# A nanobody against a phosphotransferase EIIB protein

Let's begin with an isoleucine, a greasy side chain set among acidic neighbors on a helix of our target. That target is a phosphotransferase system EIIB component type 2/3 domain-containing protein from Erysipelotrichaceae. Every structure and outcome we discuss is a computed prediction, not a measurement.

The target: MKTIEIRFVCMGGVHATIFKEKLQSLMKDKERCIIKMCSPQDVIPCDLIVLLPMLAYRKKDLEKFVRKNEYIIPLDHYIYSSLQPDLFLSNLEILVDDILHSALT

The starting nanobody: QVQLQESGGGLVQAGGSLRLSCVASGRELTIDVAVWFRQAPGKERKFVAAIFNVRERYAESVKGRFTISRDNAKNTVHLQMNSLKPEDTAVYYCHSILFKDATAYWGKGTQVTVSS

Backbone model:
């Protein structure tokens, strides 16, 4: 059983925490995904990086922590500000599917 | 300046078909992850279908009726909608991640109305 490690890259705060916790609860047992919040300087190797709004410029310096550049994705500003993690789940799940199938090759 | 443009909406009778398109315009842009959402009057936006690479996902309510596809030569994503029902009536939005600039975009939406 493989656990997908996702880094939620943010500067912290209540809104980010609420969004992350709601997103995690939507993803549980089916996806076997663990989402951890961290600041950009604390990122370690992982399967997927989500860049919260205003941190998209950090993509280049974080690419070394994932297997493919496609596994760093932005969190859409509208989705984040409106607190609708179910809309982001759609972006996340299709990338998780790609990660899981790539690991089986 | 990047824009996503949906097209193909309109009025159709129940049982009919429509084909939606989403095109990215701007500099050298490629649609990498694409998701169709829809929003019925008075409701929140809901997931319809997504495509990335060879992966496709569908909402349960549209499986077997809708097909998402991508034409890389034209940088276009399509949603083929068959066996349409009145409950499919909504504004359909294209949402895309373009990996080149690490940015997510929304189209302005296209209205689909299915009459009984």
């Amino acid at each position: 059983m493989k656990t997908i490690e996702i880094r939620f890259v943010c500067m912290g705060g209540v809104h980010a925490t609420i969004f992350k916790e709601k997103l995690q609860s939507l993803m549980k047992d089916k996806e076997r995904c663990i989402i951890k919040m961290c600041s950009p300087q604390d990122v370690i190797p992982c399967d997927l990086i989500v860049l919260l709004p205003m941190l998209a410029y950090r993509k280049k310096d974080l690419e070394k922590f994932v297997r493919k550049n496609e596994y760093i994705i932005p969190l859409d500003h509208y989705i984040y500000s409106s607190l609708q993690p179910d809309l982001f789940l759609s972006n996340l799940e299709i990338l998780v599917d790609d990660i899981l199938h790539s690991a089986l090759t | 300046q990047v824009q996503l443009q949906e097209s193909g909406g309109g009025l159709v009778q129940a049982g009919g078909s429509l084909r939606l398109s989403c095109v990215a315009s701007g500099r050298e842009l490629t649609i990498d992850v694409a998701v169709w959402f829809r929003q019925a009057p008075g409701k929140e936006r809901k997931f319809v279908a997504a495509i990335f690479n060879v992966r496709e996902r569908y909402a349960e309510s549209v499986k077997g009726r809708f097909t998402i596809s991508r034409d890389n030569a034209k940088n276009t994503v399509h949603l083929q909608m068959n066996s349409l029902k009145p409950e499919d009536t909504a504004v359909y939005y294209c949402h895309s991640i373009l990996f080149k600039d690490a940015t997510a975009y929304w189209g302005k939406g296209t209205q689909v109305t299915v009459s009984s």

Numbering runs sequentially along each chain, with no antibody scheme. Our isoleucine is target I94, which the binder's CDR2 covers, while CDR3 and the framework reach toward target P74, D76 and L87. We compare each design with the parent sequence, meaning the best so far.

## CDR2 and the acidic helix

We start with F52V, in CDR2. Binder F52 rests against target E70, I94, L95 and D98. With F52V in place, predicted binding is about the same, so the parent sequence stays. Valine keeps only target I94 and D98, but binder V33, A50 and N53 gain contacts along that helix, which may compensate.

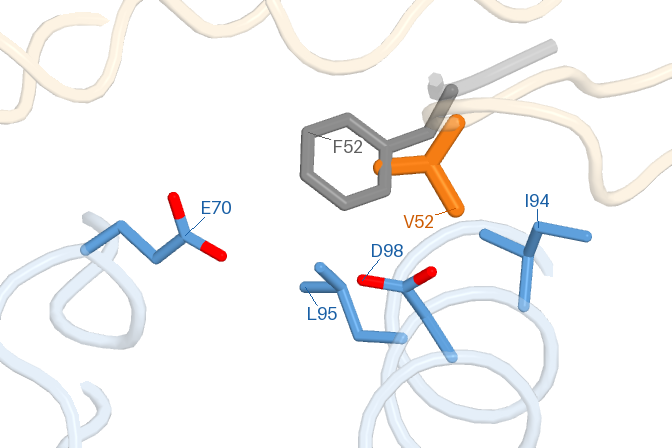
F52V beside target E70, I94, L95 and D98, with the old side chain gray, the new one orange and target residues blue. Dashes in these pictures mark polar contacts in a single prediction; a bond that most other predictions lack is treated as absent in the text.

Next is R57Y. This CDR2 arginine touches target E93 and I94 and forms salt bridges with E93 and D97. The R57Y form is predicted to perform on a par with the parent sequence, and is set aside. Tyrosine lies against target I94 and hydrogen-bonds to D97, perhaps offsetting the lost charge pairing.

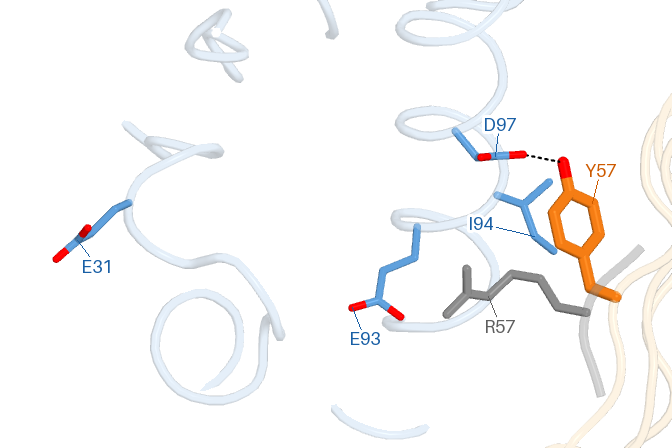
R57Y with target E93, I94 and D97.

What about R57K, which puts a shorter cation by those same acids? Predicted affinity stays level, and arginine remains. Lysine keeps the target I94 contact and the E93 salt bridge, suggesting that the bridge to D97 is dispensable.

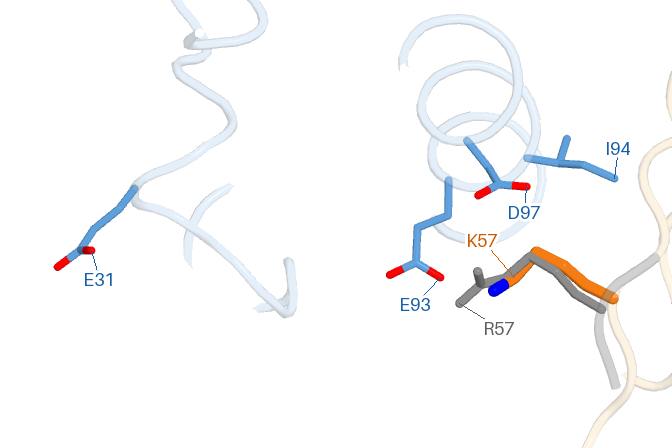
R57K with target E93, I94 and D97.

## From the target's D76 loop to its helix

A104G removes a CDR3 methyl group that sits against target D76. The prediction is a probable wash, so alanine stays. Glycine only grazes that aspartate, while binder F99 picks up target P74. The methyl seems to contribute little.

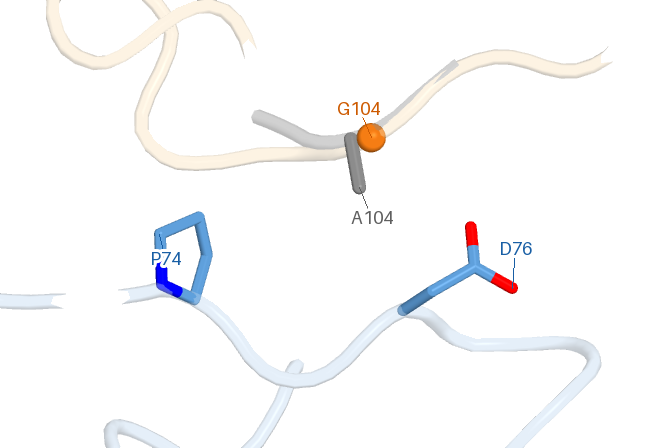
A104G with target P74 and D76.

A50M enlarges a CDR2 residue that just brushes target S90 and I94. With A50M in place, the nanobody is expected to bind worse, and the mutation is dropped. Methionine contacts target S90, N91 and I94, so additional contact is no guarantee of improvement. It may crowd a space better suited to alanine.

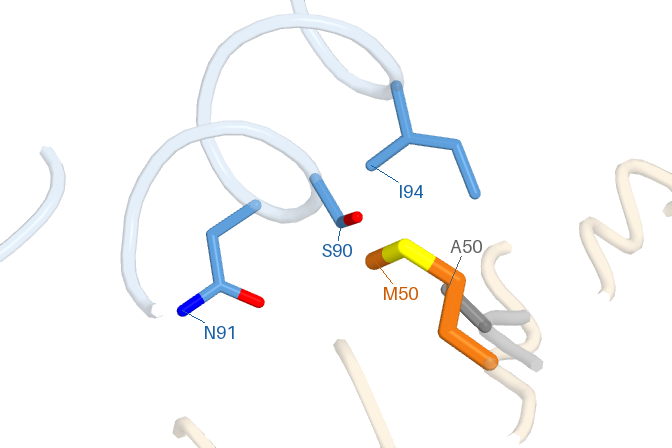
A50M with target S90, N91 and I94.

Now F99M, in CDR3, where the phenylalanine touches only target E70. This form is predicted to perform better, and it becomes the parent sequence. Methionine retains that contact and also reaches target I73 and L95. Its flexible chain probably finds hydrophobic surface that the rigid ring misses.

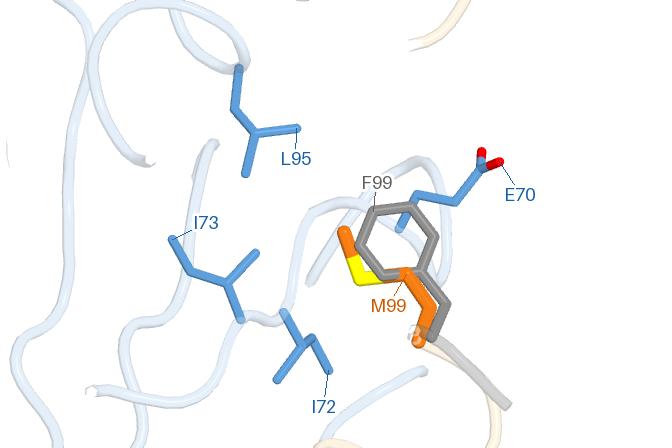
F99M with target E70, I72, I73 and L95.

Back in CDR2, F52W enlarges the ring that faces target E70, I94, L95 and D98. Predicted affinity falls sharply, and phenylalanine stays. Tryptophan touches the same residues, but binder N53 loses its hydrogen bond to target D98, binder M99 leaves target I73, and binder V35 leaves target S90. The bulk plausibly pushes other parts of the binder out of position.

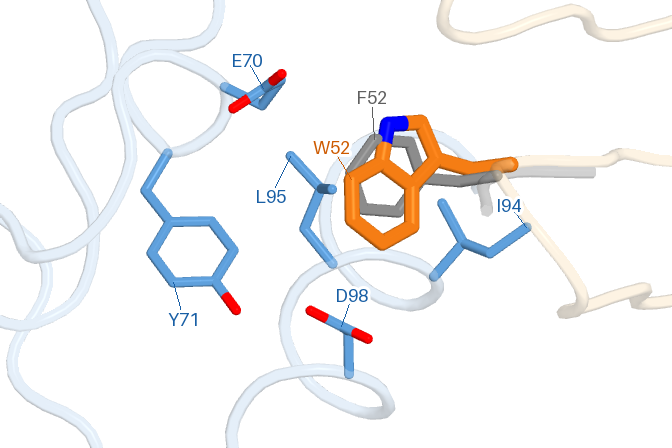
F52W with target E70, Y71, I94, L95 and D98.

## Along CDR3

A102I replaces an alanine that leans on target K59. The computed outcome is probably no real change, so the parent sequence stands. Isoleucine adds a contact with target A56, apparently too little to matter.

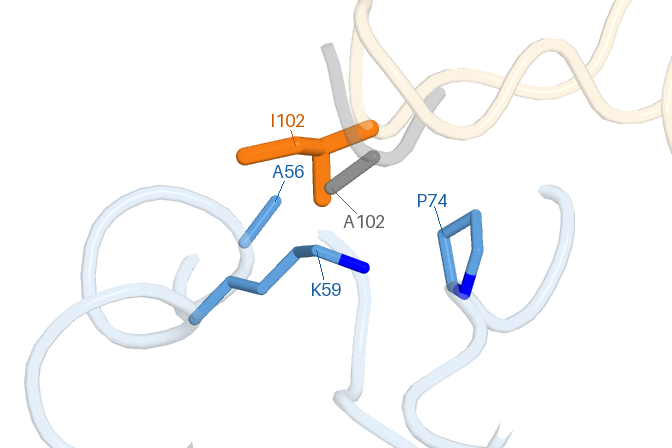
A102I with target A56, K59 and P74.

L98D puts a charge where the binder's leucine has no lasting contact with the target. With L98D in place, predicted binding improves, and the parent sequence now carries L98D/F99M. The aspartate makes no stable contact either. Elsewhere, binder K100 gains a backbone hydrogen bond to target K59, binder V33 meets target L95, and binder F52 and M99 leave target E70. Swapping a greasy residue for a polar one may resettle the loop, though no direct contact explains the gain.

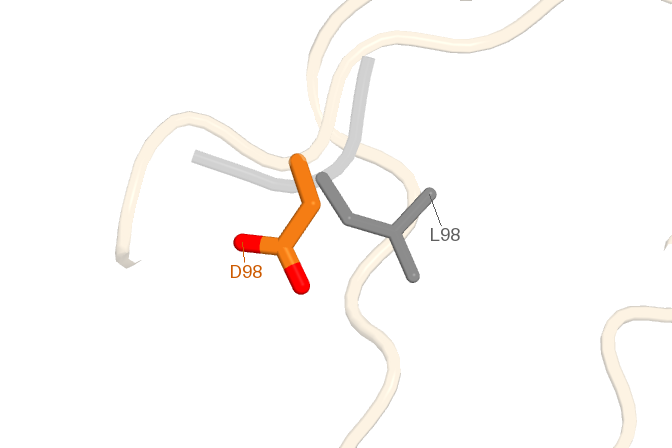
L98D, with no target residue near enough to be drawn.

A104T brings a hydroxyl to the position resting on target D76. This form is predicted to match the parent sequence, and is not kept. Threonine hydrogen-bonds to that aspartate and touches target P74. However, binder H95 loses its hydrogen bond to target N91, and binder V33 and M99 lose target L95 and I73, respectively. Gains and losses may cancel.

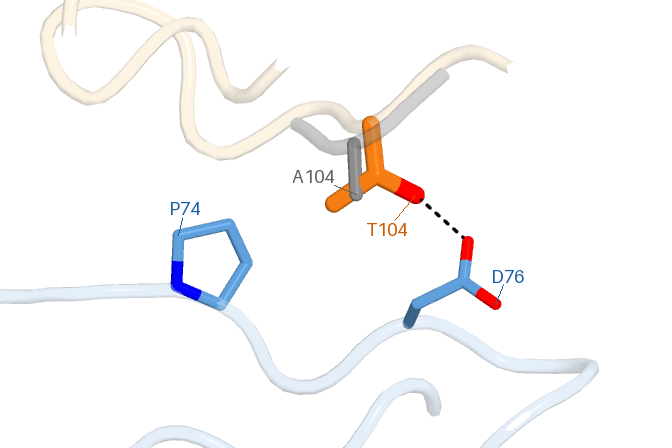
A104T with target P74 and D76.

## CDR1 and CDR2 around target I94 and L95

V33I lengthens a CDR1 side chain that touches target L95. Modelled affinity holds level, so valine remains. Isoleucine meets the same leucine, and its extra carbon appears to find nothing new.

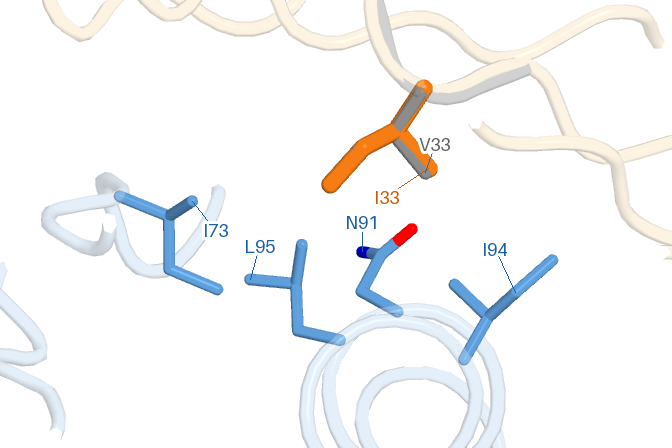
V33I with target I73, N91, I94 and L95.

F52W returns, now on the L98D/F99M parent sequence, where the phenylalanine contacts target Y71, I94, L95 and D98. The prediction is a large impairment, and the mutation is dropped again. Tryptophan trades target Y71 for E70. Binder N53 and K100 lose their hydrogen bonds, and binder V33 loses target L95. In both backgrounds, the larger ring seems to disturb the surrounding interface.

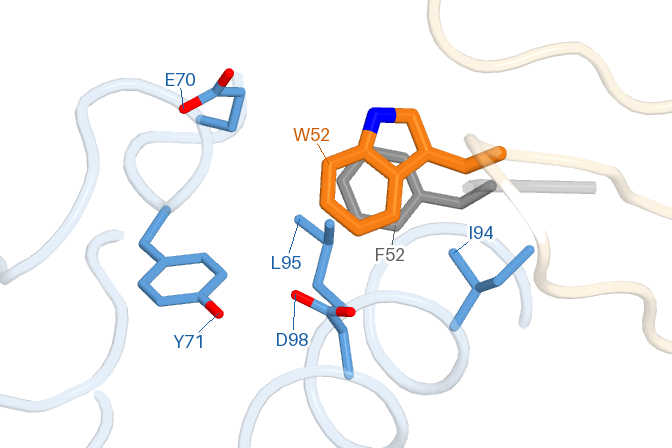
F52W with target E70, Y71, I94, L95 and D98.

Next door, N53K replaces the asparagine that hydrogen-bonds to target D98. With N53K in place, expected binding is much the same, and asparagine stays. Lysine forms salt bridges with target E70 and D98, but also approaches the positive target K68. That repulsion, along with lost hydrophobic contacts at target I73 and L95, may cancel the benefit.

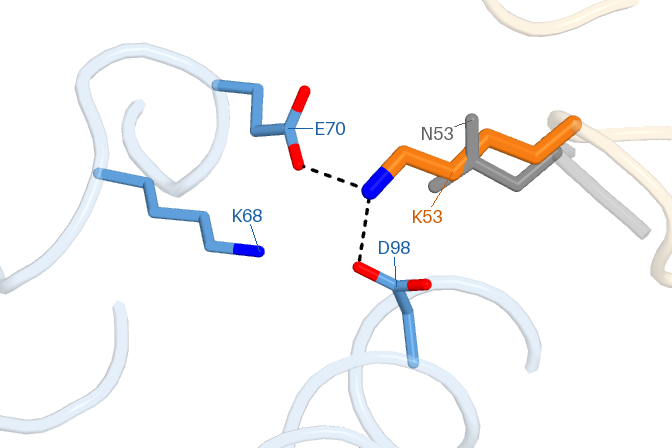
N53K with target K68, E70 and D98.

E56T removes a CDR2 charge that only skims target I94. This form is predicted to perform like the parent sequence, which stands. Threonine skims the isoleucine too, so the position seems peripheral.

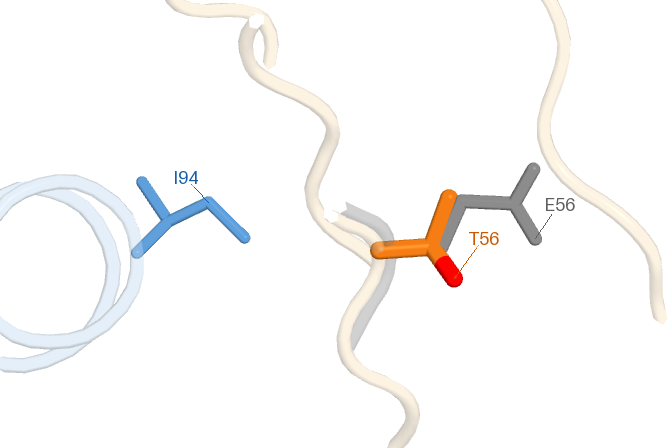
E56T with target I94.

## CDR3 against the target's strand

A102L revisits the alanine beside target K59. Predicted affinity falls, and alanine is retained. Leucine reaches target A56, K59, I72 and P74, but binder H95 and K100 lose their hydrogen bonds, and binder D32 nears the like-charged target E70. Since isoleucine is tolerated here, shape is a likelier cause than size alone.

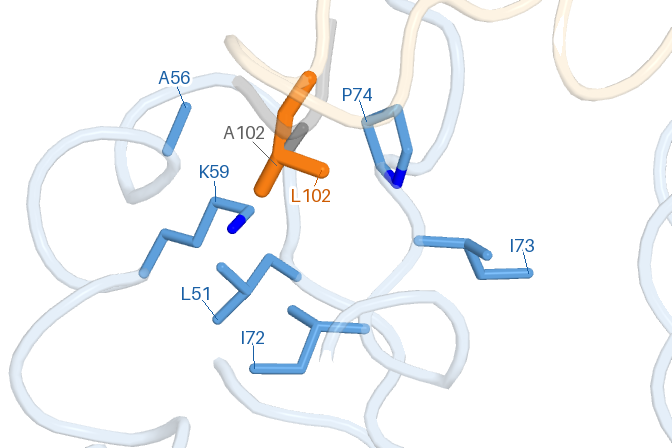
A102L with target A56, K59, I72 and P74.

A104M puts a long side chain in place of the alanine on target D76. The computed outcome is a probable impairment, and a large one, so the parent sequence stays. Methionine lies along target P74, L75 and D76. Binder H95 and K100 lose their hydrogen bonds, although binder M99 gains a backbone bond to target K59. Threonine also breaks the binder H95 bond without penalty, so that loss alone is no explanation. More likely, methionine is too long and displaces CDR3.

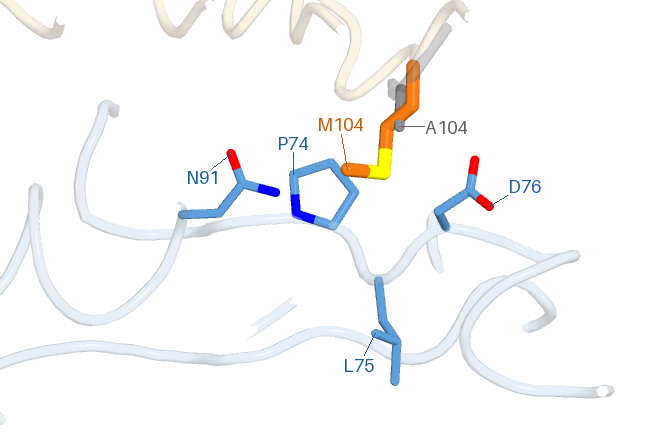
A104M with target P74, L75, D76 and N91.

## The whole interface

The best design overall is L98D/F99M. It is predicted to bind better than the starting nanobody, and its interface is modelled with confidence.

Its sequence: QVQLQESGGGLVQAGGSLRLSCVASGRELTIDVAVWFRQAPGKERKFVAAIFNVRERYAESVKGRFTISRDNAKNTVHLQMNSLKPEDTAVYYCHSIDMKDATAYWGKGTQVTVSS

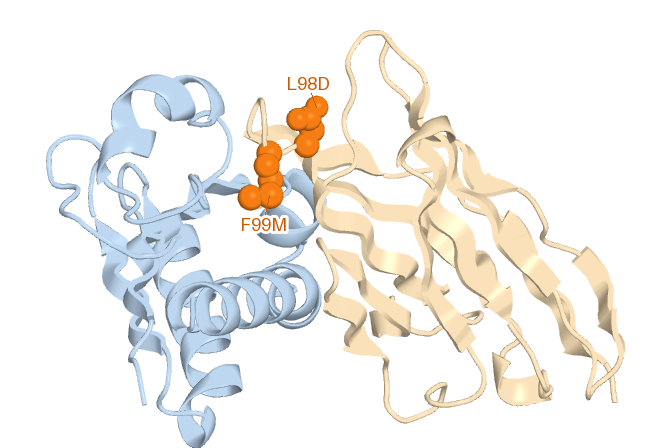
The final complex, with the target pale blue, the binder pale orange and the L98D/F99M side chains as orange spheres.

So what does this target want? The predictions favor hydrophobic cover over target I73, P74, I94 and L95, supplied by binder V33, F52, I97 and a flexible methionine at 99. Polar or positive side chains at binder 53, 55 and 57 meet the helix's acids, with some freedom at 53 and 57. At binder 98, aspartate is favored over leucine, apparently indirectly.

The framework carries another patch, with binder V35, F37, R45 and F47 around target L87 and S90, and binder W106 against target D76, Y78 and I79. Those binder positions are never mutated here, so their preferences remain untested.

The predictions argue against tryptophan at binder 52, methionine at 50 or 104, and leucine at 102. They favor keeping phenylalanine at the first and alanine at the others, and preserving the surrounding hydrogen bonds over adding contact through bulk.